The target was a four helix bundle protein from bacteria. Its binding site was formed by two helical stretches and their adjoining loops, with charged side chains lying beside hydrophobic ones.

Target sequence: MRDHRNLRAFQLADALVIDLYRATKSFPRDEMFGLTSQLRRAVVSIASNIVEGCARESQPDFVRFLDMAFSSAREVEYQLTVAARLEYLPTDLADSLNRQIVETSKVLYGLIRSLRKSTTD

The starting binder was a nanobody (VHH): EVQLLESGGGEVQPGGSLRLSCAASGFTFSDYAMSWYRQAPGKQREWVSIIQIDGFTFYAESVKGRFTISRDNAKNTLYLQMSSLRAEDTAVYYCARPRSKDYGFASEKRLYWGQGTLVTVKP

This is the structural model for those sequences.
């Protein structure tokens, strides 16, 4: 069993969960069960899938959960563009959050590739 | 009637400090996120900082680490503590409130604005 707290991918995802919960507090109340809910669910899924993968015994299972985390990161990236286009966030803040999600995706992808090289497809 | 009255602007040397205030009236101040914007001569108005209802803050990258937004709900007052001021901080600073509780950030058309207070950082 792996300690997820030692993974850079987890550290980035965990910080992003907090930042997005805080940023989405400024979204219109009409979005509480719309974009706000969708964004919060997707960003939590990144961190949660990393934690679940670290608890798995097998490396193929670990990679499977990291793939799900990566997919959720892509979902967050898209949803941030929607929030920015709807002017729910100042451009500077939206750009900062976008850089954070892109970095998280890159770190996740690098880890997944590394683990696949150590196992057969 | 919603009123936002900024004060505390003035002239300051580079590296200096100023504290801006925004006195709010005509609404329940604690129910709203509040923000600062600024407009340099000949430029578009730009976002500086926001403080949310629960006290969380966000800052534009250009001011992070140098400016601190705060609020005093008992006094219905928003503050901006500015330090390490630079020439590029010269601007009219505006206090802003969303037109509805349903919006924390909003396009400029969805904000109430104060009259502004001028900050000049001299060489």
């Amino acid at each position: 069993m792996r300690d997820h707290r030692n993974l850079r991918a987890f550290q980035l995802a965990d910080a992003l969960v907090i930042d997005l919960y805080r940023a989405t507090k400024s979204f219109p109340r009409d979005e509480m069960f719309g974009l706000t809910s969708q964004l919060r669910r997707a960003v939590v899924s990144i961190a949660s899938n990393i934690v679940e993968g670290c608890a798995r015994e097998s490396q193929p299972d670990f990679v499977r959960f990291l793939d799900m985390a990566f997919s959720s990161a892509r979902e967050v990236e898209y949803q941030l563009t929607v929030a920015a286009r709807l002017e729910y966030l100042p451009t500077d803040l939206a750009d900062s959050l976008n850089r954070q999600i892109v970095e998280t995706s890159k770190v996740l992808y690098g880890l997944i590739r590394s683990l696949r090289k150590s196992t057969t497809d | 009637e919603v009123q936002l009255l900024e004060s505390g602007g003035g002239e300051v040397q580079p590296g200096g400090s100023l504290r801006l205030s925004c006195a709010a009236s005509g609404f329940t101040f604690s129910d709203y996120a509040m923000s600062w914007y600024r407009q340099a001569p000949g430029k578009q108005r730009e976002w500086v900082s926001i403080i949310q209802i629960d006290g969380f803050t966000f800052y534009a990258e250009s001011v992070k680490g140098r400016f601190t937004i705060s609020r005093d709900n008992a006094k219905n007052t928003l503050y901006l503590q500015m330090s390490s001021l630079r020439a590029e901080d010269t601007a009219v600073y505006y206090c802003a409130r969303p037109r509805s509780k349903d919006y924390g950030f909003a396009s400029e058309k969805r904000l109430y604005w104060g009259q502004g207070t001028l900050v000049t950082v001299k060489p």

Residues are numbered sequentially along each chain, without an antibody numbering scheme. At the start, the binder's CDR2 loop faced target Arg22, Ala23, Lys25 and Ser26. Its CDR3 loop reached target Ser26, Pro28 and Arg29 as well as the stretch from Glu87 to Pro90, while framework Trp47 rested on target Pro90, Asp92 and Leu93. All structures and outcomes came from computer prediction, and nothing was measured in a laboratory. Each trial was compared with the baseline, the best design up to that point.

## Trial 1: Phe56 and Tyr103

Binder Phe56, which lay against target Arg22, was changed to Glu, and binder Tyr103, which lay against target Pro28, to Leu. Predicted affinity was lower, and the starting design remained the baseline. The model could not place the variant confidently, so there were no reliable new contacts to show which replacement was responsible.

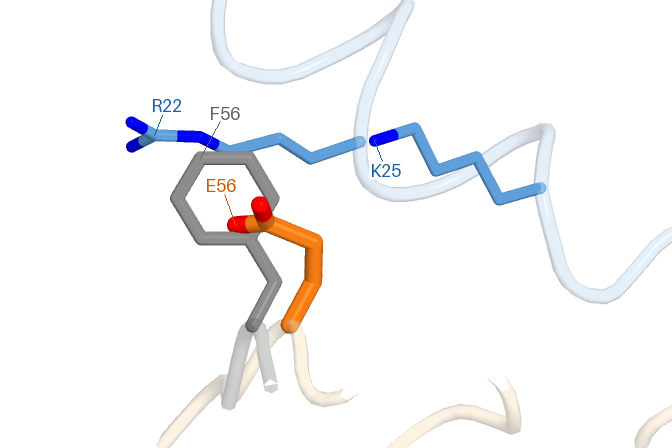
Binder Phe56 to Glu near target Arg22 and Lys25, with the old side chain gray, the new one orange and target residues blue. Here and below, any dashes link polar atoms that lie close in one sampled model; some don't hold up in repeat predictions, and the text doesn't count them.

## Trial 2: Ala106 and Ser107

The replacements were Ala106 to Glu and Ser107 to Lys, both in CDR3. The serine had packed against target Glu87, which the alanine only grazed. The pair ranked lower and was dropped. No dependable pose emerged. Repulsion between the new glutamate and target Glu87 was one possibility, although the lysine might have been expected to attract that same residue.

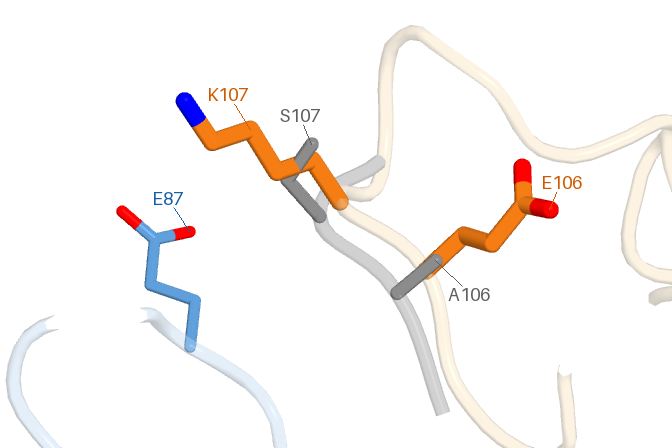
Binder Ser107 to Lys and Ala106 to Glu, with target Glu87.

## Trial 3: Asp102 and Ala106

Binder Asp102 to Asn was combined with Ala106 to Glu, again at the edge of target Glu87. Asp102 had held target Arg29 through packing, a salt bridge and a hydrogen bond between backbones. By the model, this variant was less likely to bind, and it was not kept. Its placement was uncertain. Glu106 had now appeared in both this setback and the previous one, which cast suspicion on it without isolating it.

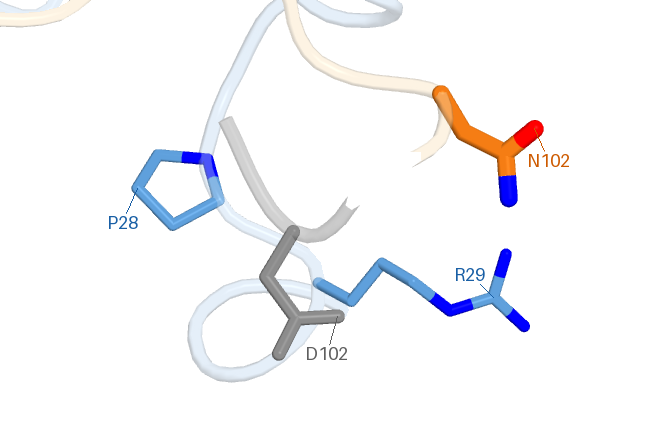
Binder Asp102 to Asn, laid onto the baseline's pose beside target Pro28 and Arg29.

## Trial 4: Ile50 and Asp102

Binder Ile50, in faint contact with target Ser26, became Pro, while Asp102, the partner of target Arg29, became Gly. The predicted effect was negative, leaving the baseline in place. Without a trustworthy pose, only general chemistry offered a reason: proline removes a backbone hydrogen bond donor and can distort a strand, while glycine can loosen a loop.

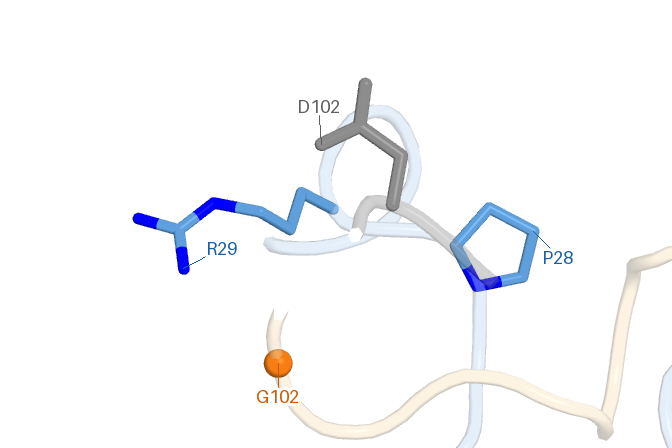
Binder Asp102 to Gly, superimposed on the baseline's pose with target Pro28 and Arg29.

## Trial 5: Ile50 and Phe56

This trial changed binder Ile50 to Thr and Phe56 to Gln. The former had brushed target Ser26, and the latter had rested on target Arg22. The variant ranked lower and was set aside. Both replacements put polar groups where hydrophobic ones had been, but the modelled complex was too uncertain to show whether that mattered.

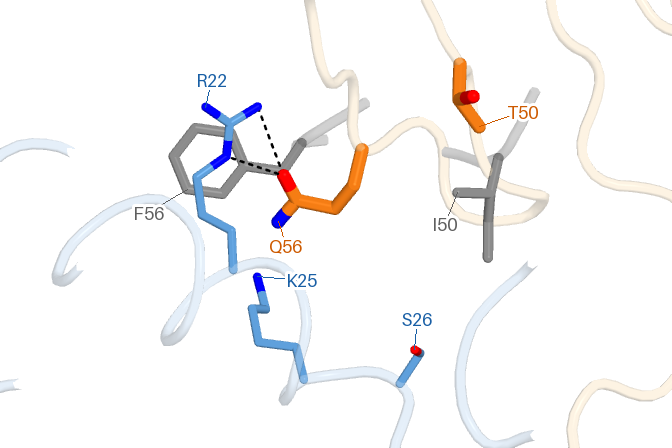
Binder Phe56 to Gln and Ile50 to Thr, with target Arg22, Lys25 and Ser26.

## Trial 6: Tyr103 and Phe105

Binder Tyr103, next to target Pro28, was changed to Ile, and Phe105 to Tyr. Phe105 had nestled among target Ser26, Tyr88, Leu89, Pro90 and Leu93, its backbone hydrogen bonded to that of Ser26. Predicted affinity fell, so neither replacement was retained. The model found no convincing arrangement. A hydroxyl may have been costly in the largely hydrophobic surroundings of Phe105, though losing the ring at position 103 could also have contributed.

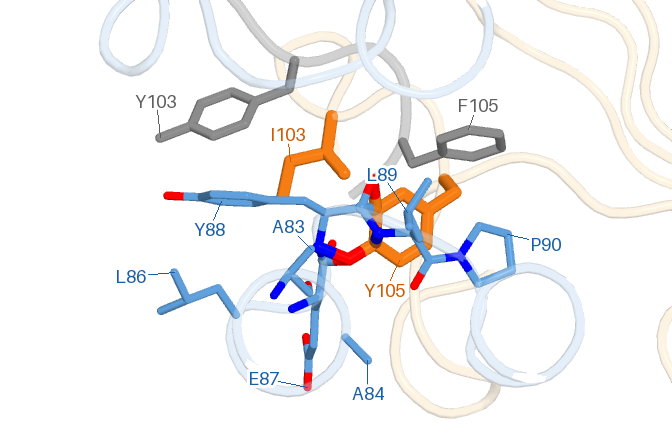
Binder Phe105 to Tyr and Tyr103 to Ile, with target residues including Glu87, Tyr88, Leu89 and Pro90.

## Trial 7: Asp54 and Asp102

Binder Asp54 to Trp and Asp102 to Tyr replaced the acids that formed salt bridges with target Lys25 and Arg29, respectively. The model judged binding less likely, and the baseline stood. The new rings could not be located reliably. Removing both negative charges plausibly weakened attraction to this basic side of the site, and the added bulk may have been hard to fit.

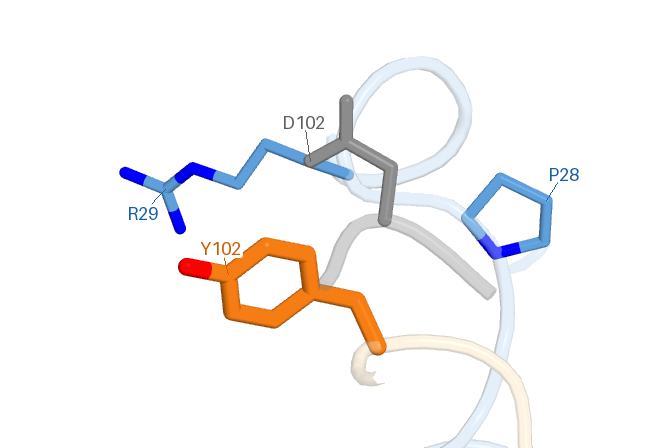
Binder Asp102 to Tyr beside target Pro28 and Arg29.

## Trial 8: Phe58 and Asp102

Binder Phe58, which covered target Arg22, Ala23 and Leu93, was changed to Trp, and Asp102, paired with target Arg29, to Ala. Predicted affinity was about the same, and the baseline was kept.

Trp58 preserved the old ring's contacts and also reached target Asp19. Ala102 lay against target Pro28, without the links to Arg29. Elsewhere, backbone hydrogen bonds from binder Glu61 to target Asp92 and from binder Phe105 to target Ser26 disappeared. Either the Arg29 salt bridge was dispensable or the larger ring made up for the losses.

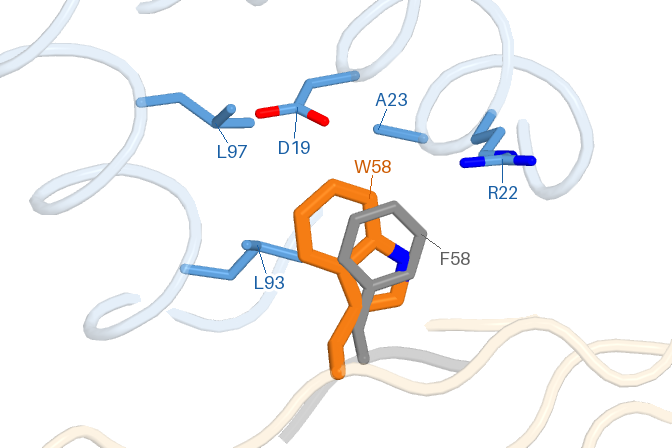
Binder Phe58 to Trp among target Asp19, Arg22, Ala23, Leu93 and Leu97.

## Trial 9: Tyr103 and Ser107

In CDR3, Tyr103 to Asp and Ser107 to Glu altered residues that had touched target Pro28 and Glu87, respectively. This had a negative predicted effect and was not carried forward. No reliable contacts were available, but an acid beside target Glu87 could have been repelled, and aspartate offers little surface for packing against a proline.

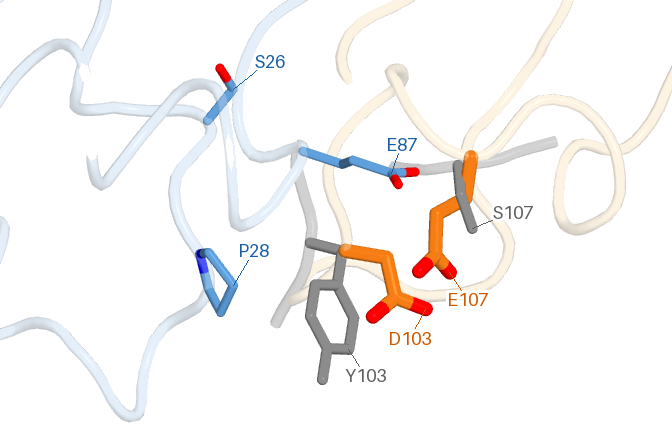
Binder Tyr103 to Asp and Ser107 to Glu, with target Ser26, Pro28 and Glu87.

## Trial 10: Gln52 and Asp54

Binder Gln52 was changed to Thr and Asp54 to Glu. The glutamine had hydrogen bonded to target Ser26 and the backbone of Arg22, while the aspartate had paired with target Lys25. The design ranked below the baseline and was discarded. Its pose was unresolved. Since position 54 kept its charge, the cause may have been shape, either the branching of threonine or the extra length of glutamate.

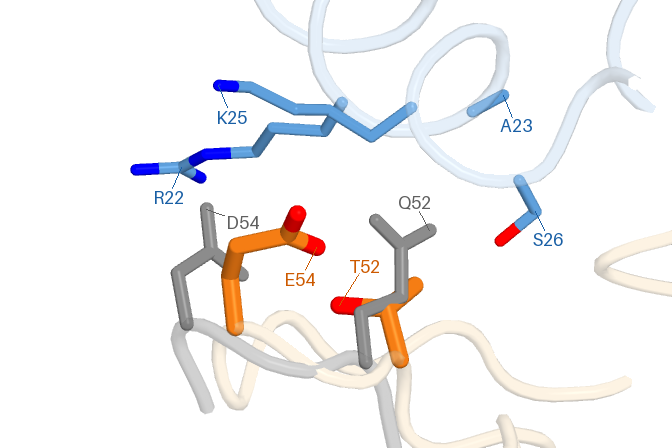
Binder Gln52 to Thr and Asp54 to Glu, with target Arg22, Ala23, Lys25 and Ser26.

## Trial 11: Phe56 and Lys101

Binder Phe56 to Ala removed the ring lying on target Arg22, and Lys101 to Gln neutralized a residue that scarcely reached target Arg29. Lower predicted affinity left the baseline unchanged. The model gave no firm placement. Alanine may have given up the contact with Arg22 while offering nothing in return, but its effect was not separated from that of Gln101.

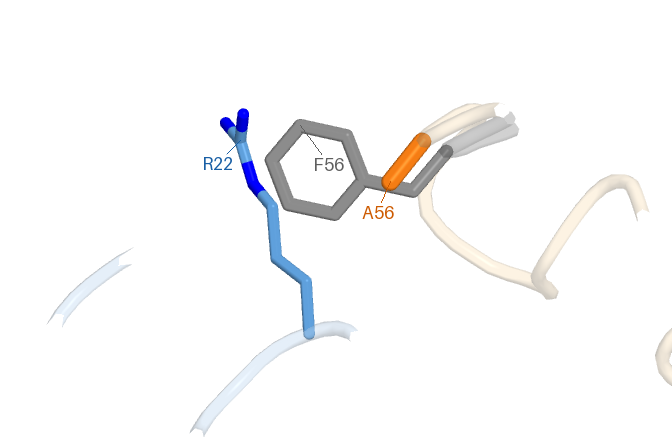
Binder Phe56 to Ala beside target Arg22.

## Trial 12: Phe56 and Asp102

Binder Phe56 to Asp and Asp102 to Val changed the partners of target Arg22 and Arg29, respectively. Binding became less likely by the model, and both replacements were dropped. There was no credible pose to explain why. An acid near Arg22 was chemically reasonable, but a charge match on paper was not enough in this combination.

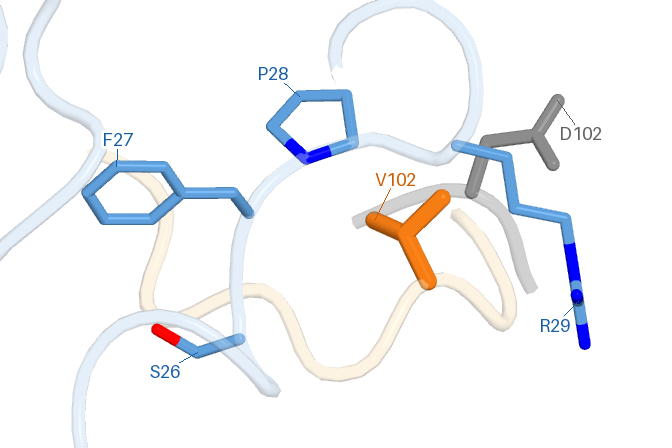
Binder Asp102 to Val, with target Ser26, Phe27, Pro28 and Arg29.

## Trial 13: Phe56 and Tyr103

Leucine replaced both binder Phe56, on target Arg22, and binder Tyr103, on target Pro28. The predicted effect was negative, so the starting design was still the baseline. The complex could not be modelled with confidence. Hydrophobic character alone apparently did not substitute for the rings at one or both positions.

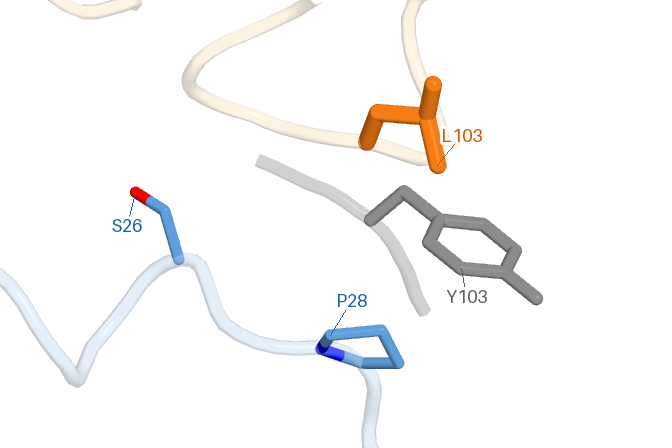
Binder Tyr103 to Leu near target Ser26 and Pro28.

## Trial 14: Gln52 and Phe56

Binder Gln52 to Gly removed the side chain that hydrogen bonded to target Arg22 and Ser26, and Phe56 to Glu replaced the ring on Arg22. Predicted affinity was far higher, and this design became the baseline.

The binder shifted on the target. Gly52 only grazed target Ser26, while Glu56 packed against target Arg22 and Lys25 and formed salt bridges with both. Binder Ile50 now met target Pro90, and the backbones of binder Phe105 and Ala106 hydrogen bonded to that of target Tyr88. The salt bridge from binder Asp54 to target Lys25 was lost, as were the backbone hydrogen bonds from binder Glu61 and Asp102 to target Asp92 and Arg29, respectively.

Glu56 had also been present in trial 1, which ranked lower, so context mattered. Glycine may have made room for a pose in which the glutamate reached the basic residues, or Leu103 may have masked a benefit earlier. Neither new residue could be credited alone.

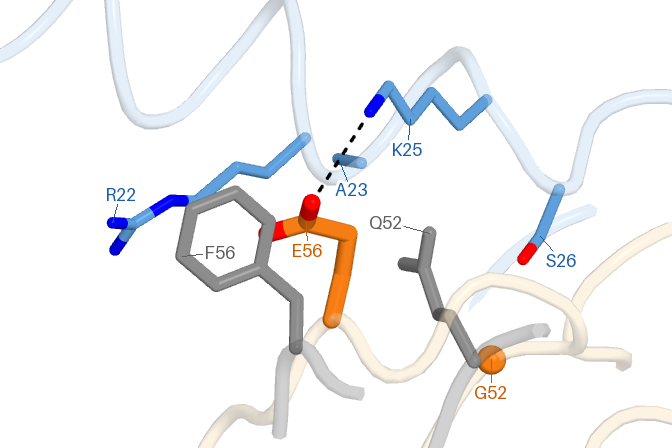
Binder Phe56 to Glu and Gln52 to Gly, with target Arg22, Ala23, Lys25 and Ser26.

## Trial 15: Asp54 and Arg110

On the new baseline, binder Asp54 was changed to Glu and Arg110 to Lys. The aspartate had rested against target Lys25, and the arginine had packed against target Glu87 and formed a salt bridge with it. The variant ranked higher, and both replacements were carried forward.

Glu54 made a salt bridge with target Lys25, whereas Lys110 still touched Glu87 but no longer formed one. The longer acid probably suited the distance to Lys25 in the shifted pose, although the lysine's share was unknown. In trial 10, the same Glu54 had come with Thr52 on the starting design, a different setting.

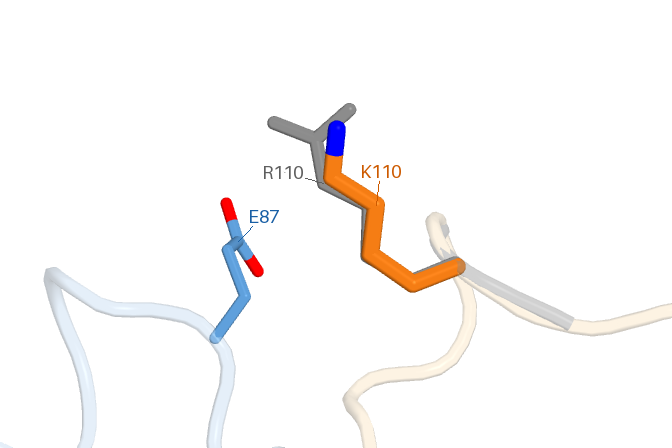
Binder Arg110 to Lys beside target Glu87.

## Trial 16: Glu54 and Phe105

Binder Glu54, paired with target Lys25, was changed to Ala, and Phe105 to Met. The ring had contacted target Ser26, Leu89, Pro90 and Leu93. Predicted affinity was essentially unchanged, and the baseline was retained.

Ala54 hardly reached Lys25. Met105 kept the backbone hydrogen bond to target Tyr88 and much of the packing, gaining Ala23 and losing Leu93. The backbone of binder Ile53 gained a hydrogen bond to target Ser26, while binder Phe58 lost contact with target Asp19 and binder Lys109 lost its salt bridge with target Glu87. Methionine seemed a workable hydrophobic substitute and the Glu54 salt bridge seemed inessential, though opposing effects could have cancelled.

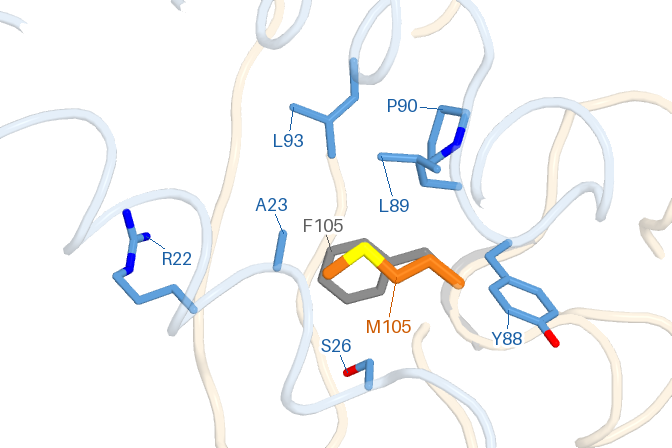
Binder Phe105 to Met among target residues including Ala23, Ser26, Tyr88, Leu89, Pro90 and Leu93.

## The resulting design

The best design came from trial 15 and carried Gln52 to Gly, Asp54 to Glu, Phe56 to Glu and Arg110 to Lys. It ranked far higher than the start, and its interface was predicted with confidence.

Final sequence: EVQLLESGGGEVQPGGSLRLSCAASGFTFSDYAMSWYRQAPGKQREWVSIIGIEGETFYAESVKGRFTISRDNAKNTLYLQMSSLRAEDTAVYYCARPRSKDYGFASEKKLYWGQGTLVTVKP

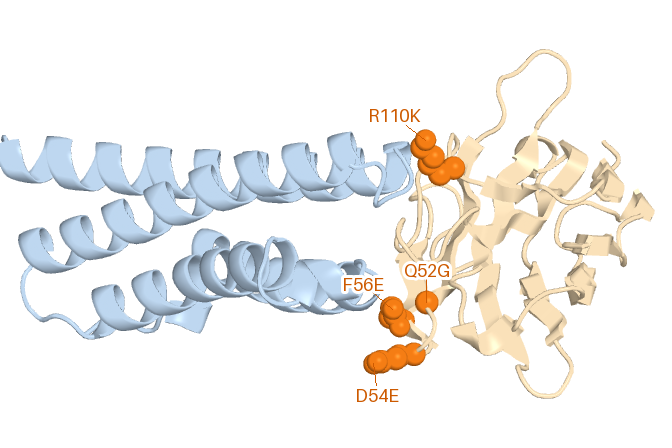
The whole final complex, with the target pale blue, the binder pale orange and side chains that differ from the start as orange spheres.

## What the predictions favored

The predictions favored a hydrophobic center, with binder Trp47, Ile50, Phe58 and Phe105 together covering target Ala23, Leu89, Pro90 and Leu93. Trp at 58 and Met at 105 were each tolerated within a paired change. Beside this center, the preferred CDR2 combined Gly52 with Glu56, which faced target Arg22 and Lys25. Glu54 added a salt bridge to Lys25 but appeared less critical.

On the other side of the site, the favored CDR3 used its backbone at positions 105 to 107 to hydrogen bond with the backbone of target Tyr88 and Glu87. Binder Tyr103, Ser107, Lys109 and Lys110 gathered around Glu87, with Lys109 supplying a salt bridge, and binder Glu108 hydrogen bonded to target Thr91.

The predictions argued against designs with acids at binder positions 106 or 107, Pro or Thr at 50, Tyr at 105, or a nonaromatic residue at 103. Each of these warnings came from paired replacements on the starting design, so none was established alone. As Glu56 showed, a residue from a lower-ranked pair could still belong in the favored design when its companions changed.